A tyrosine stood out on one helix of the target, a nucleotidyltransferase domain-containing protein from Bacillota, its ring set among hydrophobic side chains. A 78-residue minibinder lay across this surface and the strand residues beside it. All structures and binding effects described here were inferred by computation, and none was observed experimentally.

Target sequence: MGLMQFDEEKLKTVATKYGVTMLLLFGSRAQDNYCPDSDLDLGILFADLPSDLAPIISDLVSIFNNHTIDLVVLNHADPVLKFEIISNYKILYCSSPEIFINFYLNTIKQYNDIQKLLKQEKLYLDNFVRGVKSGIHQCHPPQID

Starting binder: PSEAAKAYIREQFEPLRRRARQLGLTFDLNFEGEIAVVYVAGGYEASEDLKRDQRALLLALEWYFLDMLGVRVRFVYQ

Predicted complex (target, then binder):
């Protein structure tokens, strides 16, 4: 773990209080090469989204003794960001193995769906360019559709 | 691991077995010393999308066991 020690029981108590099902550490502190002044990057997953994050952030600052917390709400985070998080992370808290497994699988599925869309777009663009290069009129773009 | 630790690990493994069956895989959890050994059967005629989900499940299982249970996992494919 690339993080200073923290009170695991206090974290469990806070997680229960706010309905947190998972907390992930990511970014530079999840790696062995972090700087002590770097932000604490946390991904948080809720059973039910709260209306206000301020109390939770305050409790996390107390637990980690760090005033520069960057908190990502995993429930609706961008799929590319979620994929980056699961590429290099530490699990700080998880209420059950099913929570983590479902989050991980859903993230992979969402990321793959985006990659399939990008691959289809690239294939379309490649075919469009190929049509232009092989067009009948050297000085004019060919009709594509 | 102790017999009590093994019992806890088997309990934690049960939701993972259910998820594997949804993906067409059968998991059988064993121990060889301090290492968990998961025998994996099924998935022989899976689509490329299903194979990707199966691989992701195995990776997620390995990381969960290491991070949350402190147990390394080795997979044996049947």
């Amino acid at each position: 773990m690339g993080l200073m020690q923290f009170d695991e029981e206090k974290l469990k108590t806070v997680a229960t209080k706010y309905g947190v099902t998972m907390l992930l550490l990511f970014g530079s502190r999840a790696q062995d090469n972090y700087c002590p002044d770097s932000d604490l990057d946390l991904g948080i997953l809720f059973a039910d989204l709260p209306s206000d994050l301020a109390p939770i952030i305050s409790d996390l600052v107390s637990i980690f003794n760090n005033h520069t917390i960057d908190l990502v709400v995993l429930n609706h985070a961008d799929p590319v960001l979620k994929f980056e998080i699961i590429s290099n992370y530490k699990i700080l808290y998880c209420s059950s193995p099913e929570i983590f497994i479902n989050f991980y699988l859903n993230t992979i599925k969402q990321y793959n769906d985006i990659q399939k869309l990008l691959k289809q777009e690239k294939l379309y663009l490649d075919n469009f360019v190929r049509g232009v290069k092989s067009g009948i009129h050297q000085c004019h773009p060919p009709q594509i559709d | 691991p102790s017999e009590a630790a093994k019992a806890y690990i088997r309990e934690q493994f049960e939701p993972l077995r259910r998820r594997a069956r949804q993906l067409g895989l059968t998991f059988d959890l064993n121990f060889e010393g301090e290492i968990a050994v998961v025998y994996v059967a099924g998935g022989y005629e899976a689509s490329e999308d299903l194979k990707r989900d199966q691989r992701a499940l195995l990776l997620a299982l390995e990381w969960y066991f290491l991070d949350m249970l402190g147990v390394r996992v080795r997979f044996v494919y049947q």

That tyrosine was the target's Y104. The binder's first helix ran along target residues P97, E98, I101 and L105, while its second reached from the target's K116 and N112, past Y104, to I91 and C94. Each trial made one mutation in the template, meaning the best binder so far, and was judged against it.

## Trial 1: Q12D

Q12, on the binder's first helix, rested against the target's P97. The Q12D variant was predicted to bind the target worse. It could not be placed reliably, so its contacts were unknown. Aspartate is shorter than glutamine and charged, which probably made it a poor cover for a proline ring.

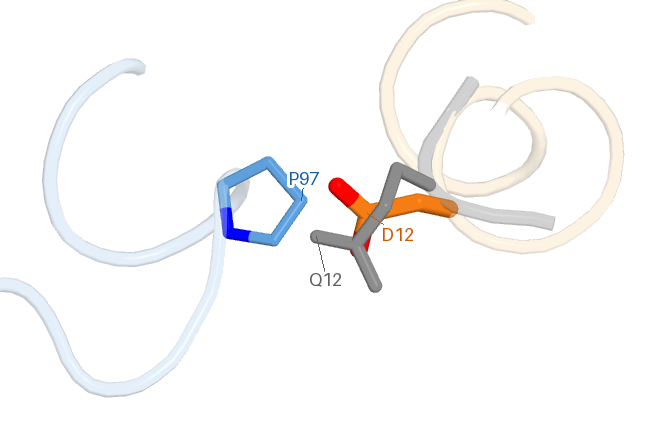
Q12D near target P97, with the variant laid onto the template's pose, the old side chain in gray, the new one in orange and the target in blue. Dashes in these pictures mark polar contacts in a single prediction; some don't hold up in repeat predictions, and the text doesn't count them.

## Trial 2: R52M

R52, on the binder's second helix, leaned on the target's N112, close to the like charge of its K116. For the R52M variant, the computed strength of binding shrank. No dependable pose emerged. Methionine removed a possible repulsion, but the arginine's polar tip may have been worth more than that repulsion cost.

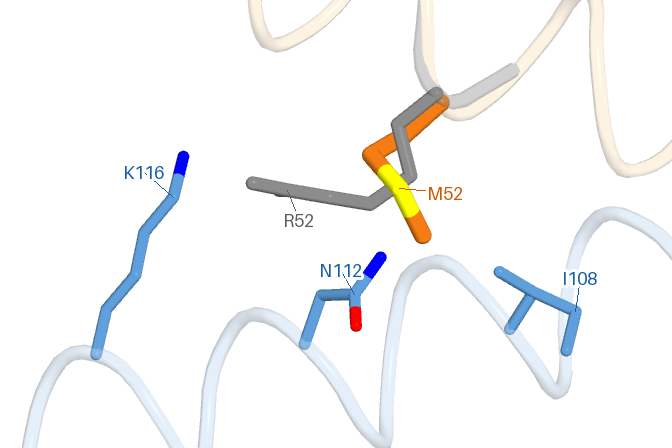
R52M superposed on the template's pose, with target I108, N112 and K116.

## Trial 3: D49G

D49G removed a side chain on the binder's second helix that formed a salt bridge with the target's K116. Modelled binding dropped, and the binder's position became uncertain. Losing the charge pair was one plausible cause, though glycine also tends to loosen a helix, and this trial could not separate the two.

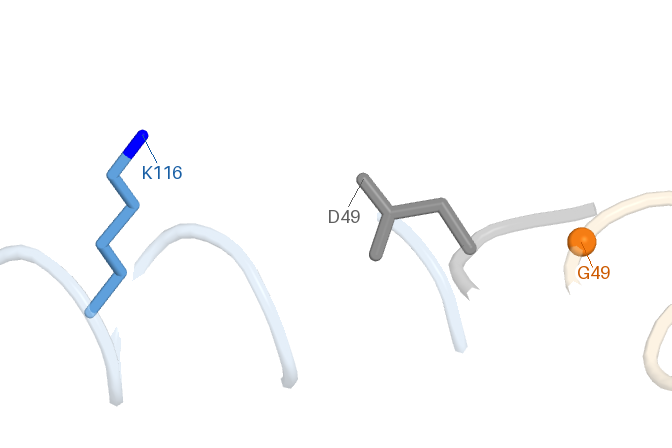
D49G beside the target's K116.

## Trial 4: L61F

L61, on the binder's second helix, only grazed the target's I101. Against the template, the L61F variant roughly tied on predicted affinity, and it was not kept. The phenylalanine found no consistent partner on the target, suggesting that the position lay too far from the interface for extra hydrophobic surface to count.

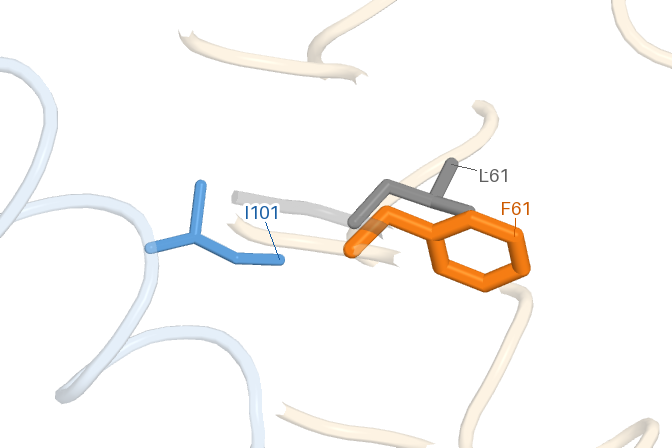
L61F with the target's I101.

## Trial 5: R52Q

R52Q put a neutral amide where the binder's arginine met the target's N112, near its K116. The mutation weakened predicted affinity and left no trustworthy arrangement to inspect. Glutamine can still form hydrogen bonds, so polarity alone seemed insufficient here, and arginine's reach or charge probably mattered.

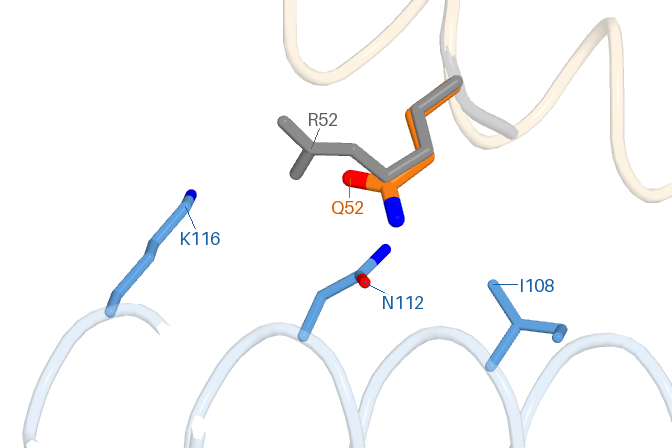
R52Q overlaid on the template's pose, alongside target I108, N112 and K116.

## Trial 6: A60F

A60, midway along the binder's second helix, sat against the target's Y104. The A60F variant was expected to bind worse, and its docking was unresolved. Where a methyl group already reaches the target there is usually little spare room, so a phenyl ring may have held the helices apart.

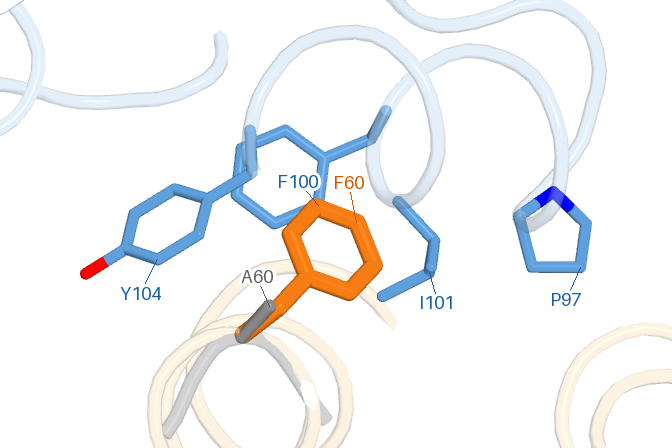
A60F laid onto the template's pose, among target P97, F100, I101 and Y104.

## Trial 7: A56M

One turn earlier, the binder's A56 lightly brushed the target's Y104, L105 and I108. For the A56M variant, modelled binding strength fell. The complex had no well-defined geometry. These hydrophobic neighbours should suit methionine chemically, so I suspect the difficulty was its size.

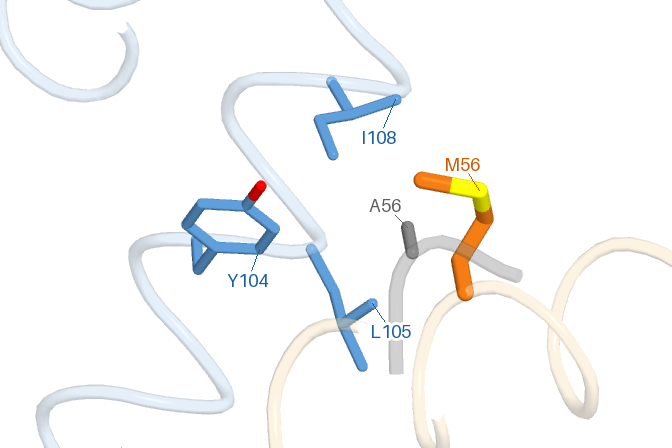
A56M with target Y104, L105 and I108.

## Trial 8: D53A

D53A trimmed an aspartate on the binder's second helix that had only marginal contact with the target's L105. Binding dropped in the prediction, and the variant could not be positioned with confidence. So faint a contact did not explain the loss.

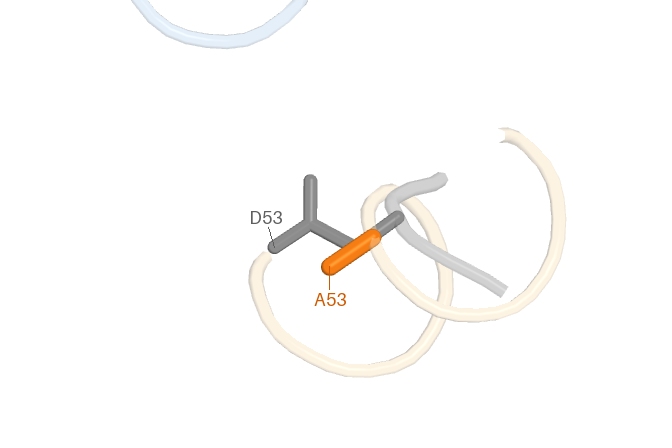
D53A, with no target residue near enough to be drawn.

## Trial 9: R52L

R52L gave the binder a branched hydrocarbon in place of the arginine lying against the target's N112 and near its K116. Against the template, the variant lost on computed affinity, with no reliable binding mode. Like methionine and glutamine, leucine lacks the long reach and guanidinium group that this position appeared to prefer.

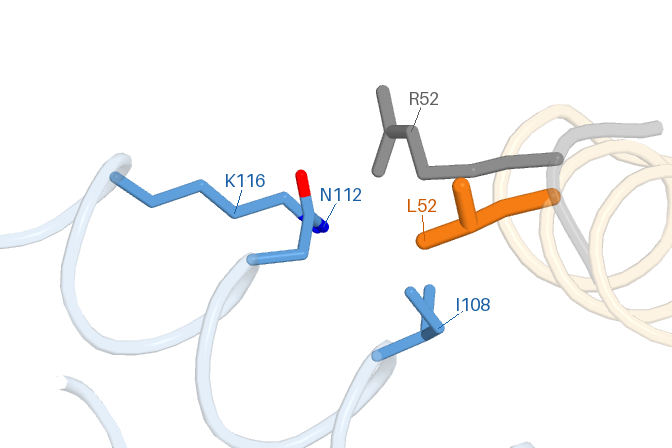
R52L near target I108, N112 and K116.

## Trial 10: D67Q

D67, toward the end of the binder's second helix, lay against I91 on a strand of the target. D67Q greatly improved predicted affinity, and the variant replaced the starting design as the template.

The glutamine kept that packing and added a hydrogen bond to the backbone of target I91. Its extra methylene gives it more reach, and its amide can donate a hydrogen bond where a carboxylate cannot, which likely explained the gain. Elsewhere, binder W63 now packed against and hydrogen-bonded to target Y89, and binder L16 reached target P97.

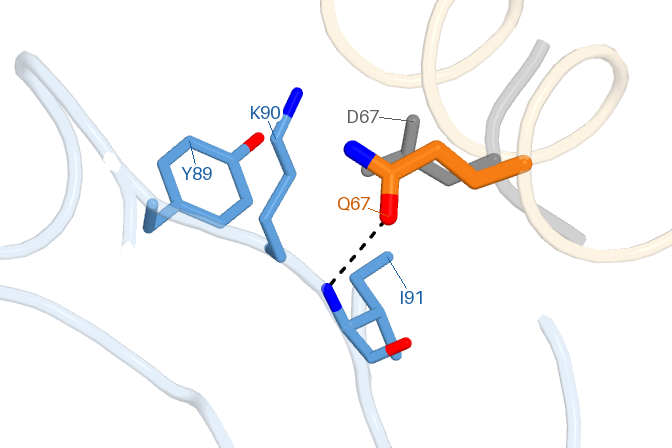
D67Q beside target Y89, K90 and I91.

## Trial 11: A56I

In the new template, the binder's A56 nestled against the target's Y104 and I108. The A56I variant was predicted to bind far worse, and no credible pose was found. Isoleucine carries its bulk close to the backbone. Taken with the methionine result, this suggested a gap with room for little more than alanine.

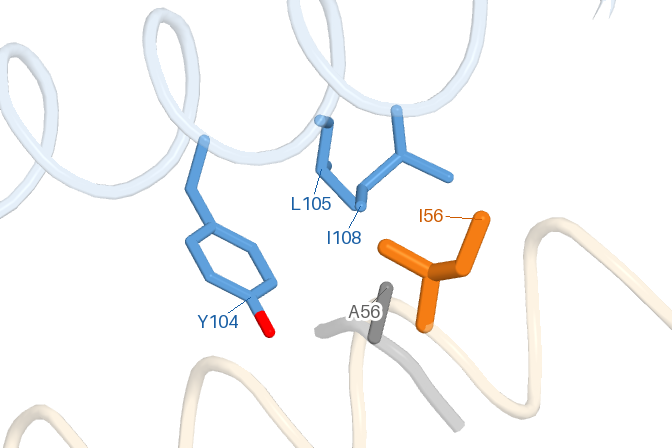
A56I among target Y104, L105 and I108.

## Trial 12: Q67L

The binder's Q67 both touched the target's I91 and hydrogen-bonded to its backbone. For the Q67L variant, computed binding strength shrank sharply, leaving the pose undetermined. Leucine could in principle pack against an isoleucine, but its side chain cannot hydrogen-bond, which pointed to the amide as the valuable part of glutamine.

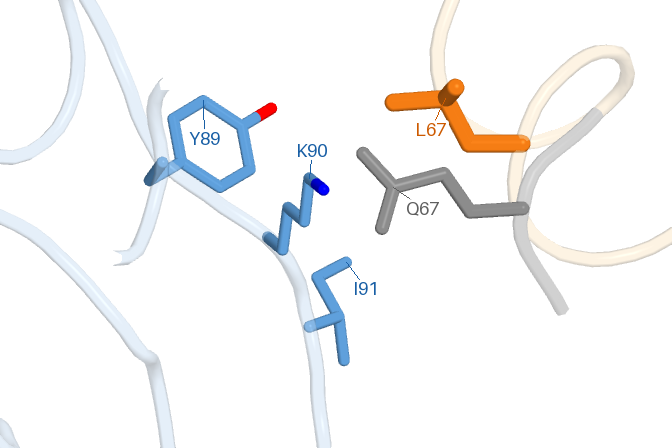
Q67L with target Y89, K90 and I91.

## Trial 13: Y64D

Y64D replaced a ring on the binder's second helix that covered the target's C94, P97 and F100. Modelled binding dropped steeply, and the new contacts could not be established. Aspartate would leave much of this nonpolar patch uncovered while bringing to it a charge that is costly to bury.

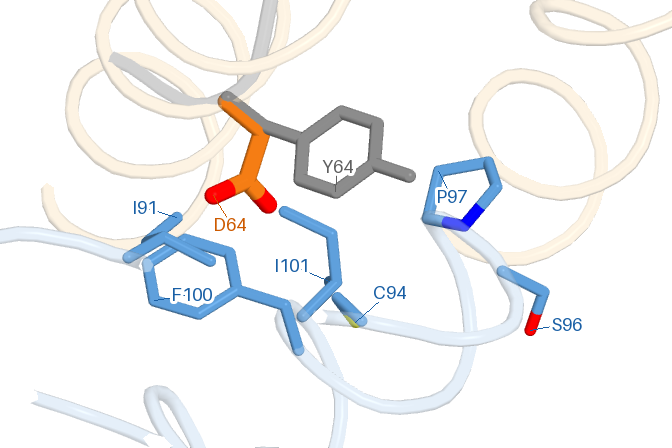
Y64D superposed on the template's pose, with target I91, C94, S96, P97, F100 and I101.

## Trial 14: L57Q

L57, on the binder's second helix, made contact with the target's L105. Against the template, the L57Q variant lost heavily on predicted affinity. Its placement was doubtful. Glutamine is not very different from leucine in size, so the likelier problem was a polar amide in a hydrophobic contact.

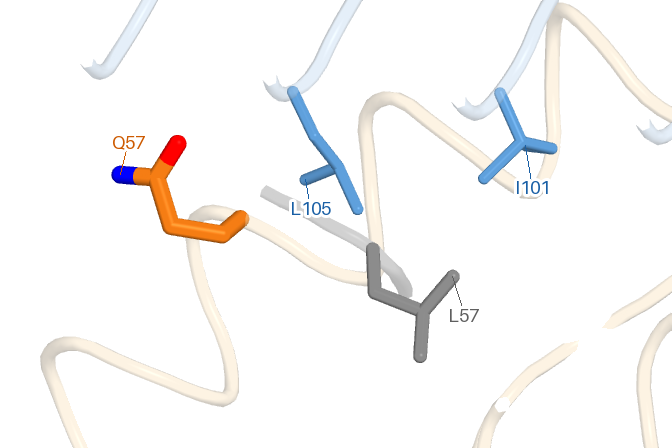
L57Q overlaid on the template's pose, near target I101 and L105.

## Trial 15: L59E

L59, also on the binder's second helix, just skimmed the target's Y104. L59E improved computed affinity and was carried forward alongside D67Q.

The glutamate packed against target Y104 and formed a hydrogen bond with it. A tyrosine offers a hydroxyl as well as a ring, and glutamate could plausibly use both, through its carboxylate and its methylenes. Nearby, binder R52 gained contact with target I108, and binder A56 with target L105.

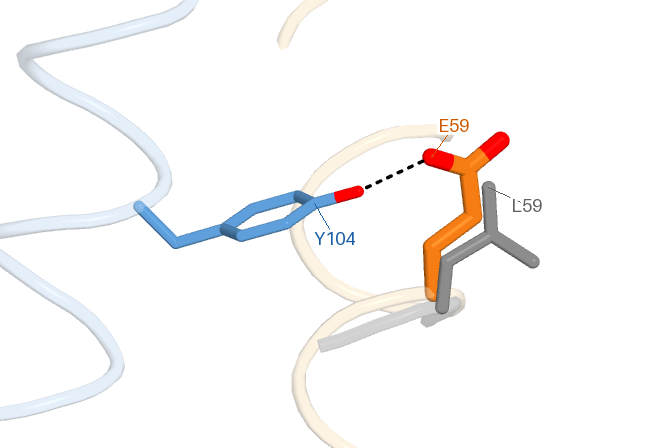
L59E beside the target's Y104.

## Trial 16: L57Y

In this template, the binder's L57 rested on the target's I101. The L57Y variant was predicted to bind worse.

The tyrosine reached both I101 and L105 of the target, and binder Y64 picked up target I91. However, binder R18 lost its salt bridge to target E98, while binder R52 and A56 lost their packing against target I108 and Y104, respectively. The larger ring seemed to fit locally at the expense of the wider interface.

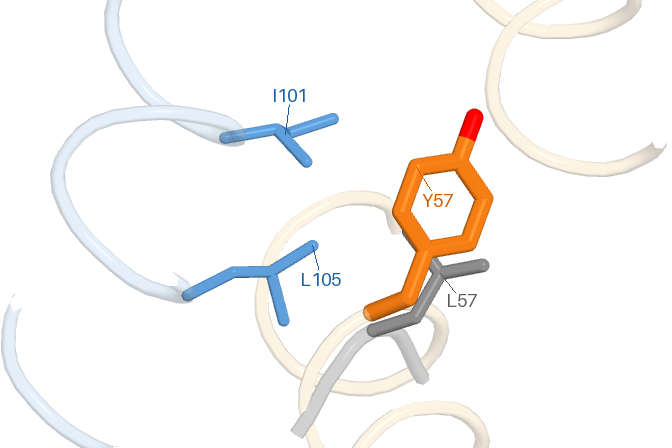
L57Y with target I101 and L105.

## Trial 17: R52E

The binder's R52 now lay along the target's I108 and N112, still near its K116. For the R52E variant, the expected strength of binding declined.

Despite the charge reversal, no salt bridge to target K116 appeared. The glutamate scarcely reached target I108 and N112, and binder A56 lost contact with target L105. All the replacements tried here were shorter than arginine, so its packing reach probably outweighed any repulsion.

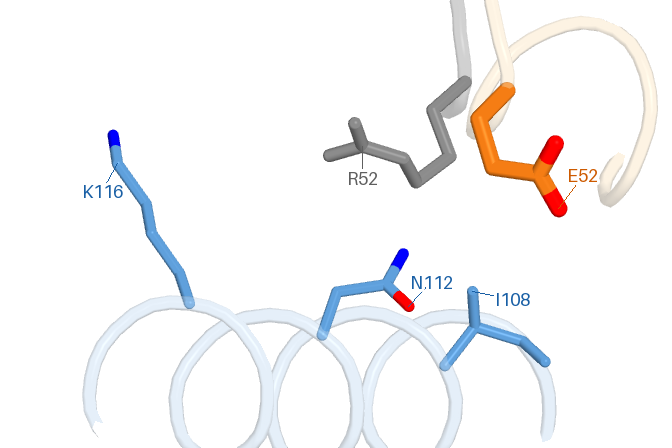
R52E near target I108, N112 and K116.

## Trial 18: L16D

L16D put a carboxylate on the binder's first helix, where leucine had pressed against the target's I101. Predicted binding fell a long way, and no convincing complex was obtained. An isoleucine offers nothing to compensate a charge stripped of water, which was the likely penalty.

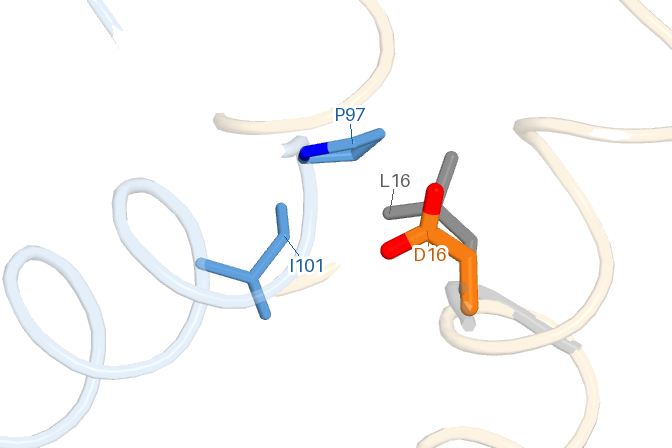
L16D laid onto the template's pose, with target P97 and I101.

## Trial 19: L16F

L16F put an aromatic ring in place of the same binder leucine, which touched the target's I101. Against the template, the variant won by a wide margin on predicted affinity and was kept.

The phenylalanine spanned the target's P97 and I101. Binder R19 gained packing against target I101, as did binder W63 against target I91, although binder Y64 lost touch with target S96. Read alongside the aspartate result, this suggested a patch that rewarded broad nonpolar cover.

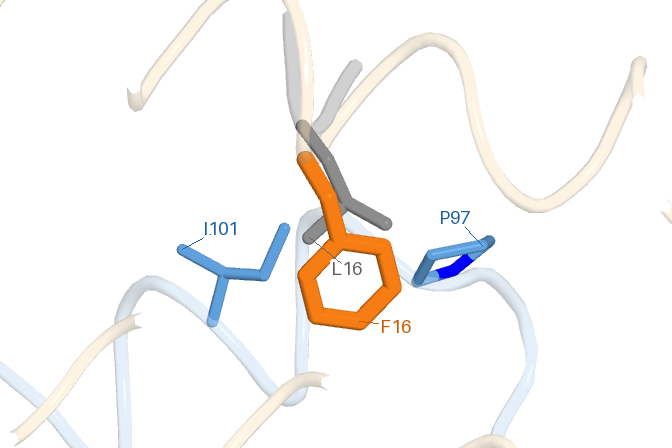
L16F beside target P97 and I101.

## What this target wants from a binder

The best design overall carried D67Q, L59E and L16F, and was predicted to bind far better than the starting binder.

Final binder: PSEAAKAYIREQFEPFRRRARQLGLTFDLNFEGEIAVVYVAGGYEASEDLKRDQRALLEALEWYFLQMLGVRVRFVYQ

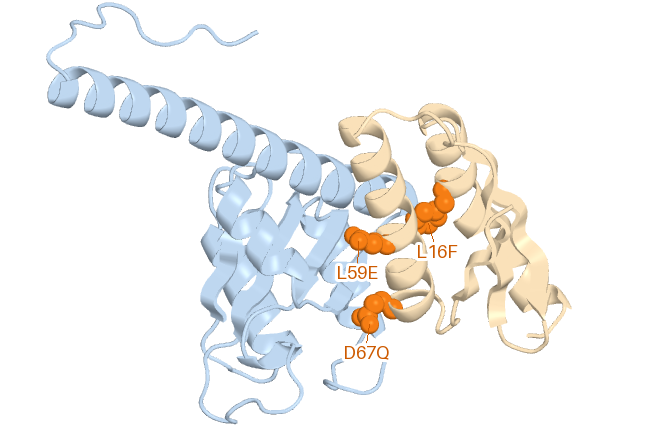
The whole final complex, with the target in pale blue, the binder in pale orange and the side chains that differ from the start as orange spheres.

The predictions favored a hydrophobic centre with carefully matched side-chain sizes. On the binder, that meant phenylalanine at 16 over target P97 and I101, tyrosine at 64 over target C94, P97 and F100, and leucine at 57. Alanine was preferred at binder positions 56 and 60, facing target Y104.

Around that centre, they favored polar side chains long enough to reach a specific partner: binder Q67 for the backbone of target I91, and binder E59 for target Y104. Binder R52 did better than every substitute along target I108 and N112, and binder D49 was worth keeping opposite target K116. In the final model, binder W63 also lay on target Y89 and I91, binder R18 paired with target E98, and binder R19 hydrogen-bonded to target N102, though none was tested by mutation.

The binder changes that the predictions disfavored were added bulk at 56, 57 or 60, aspartate at 12, 16 or 64, glutamine at 57, loss of the amide at 67, and trimming of D49 or D53. Overall, they favored covering the target's nonpolar surface without crowding it, and meeting its tyrosine and strand backbone with hydrogen bonds.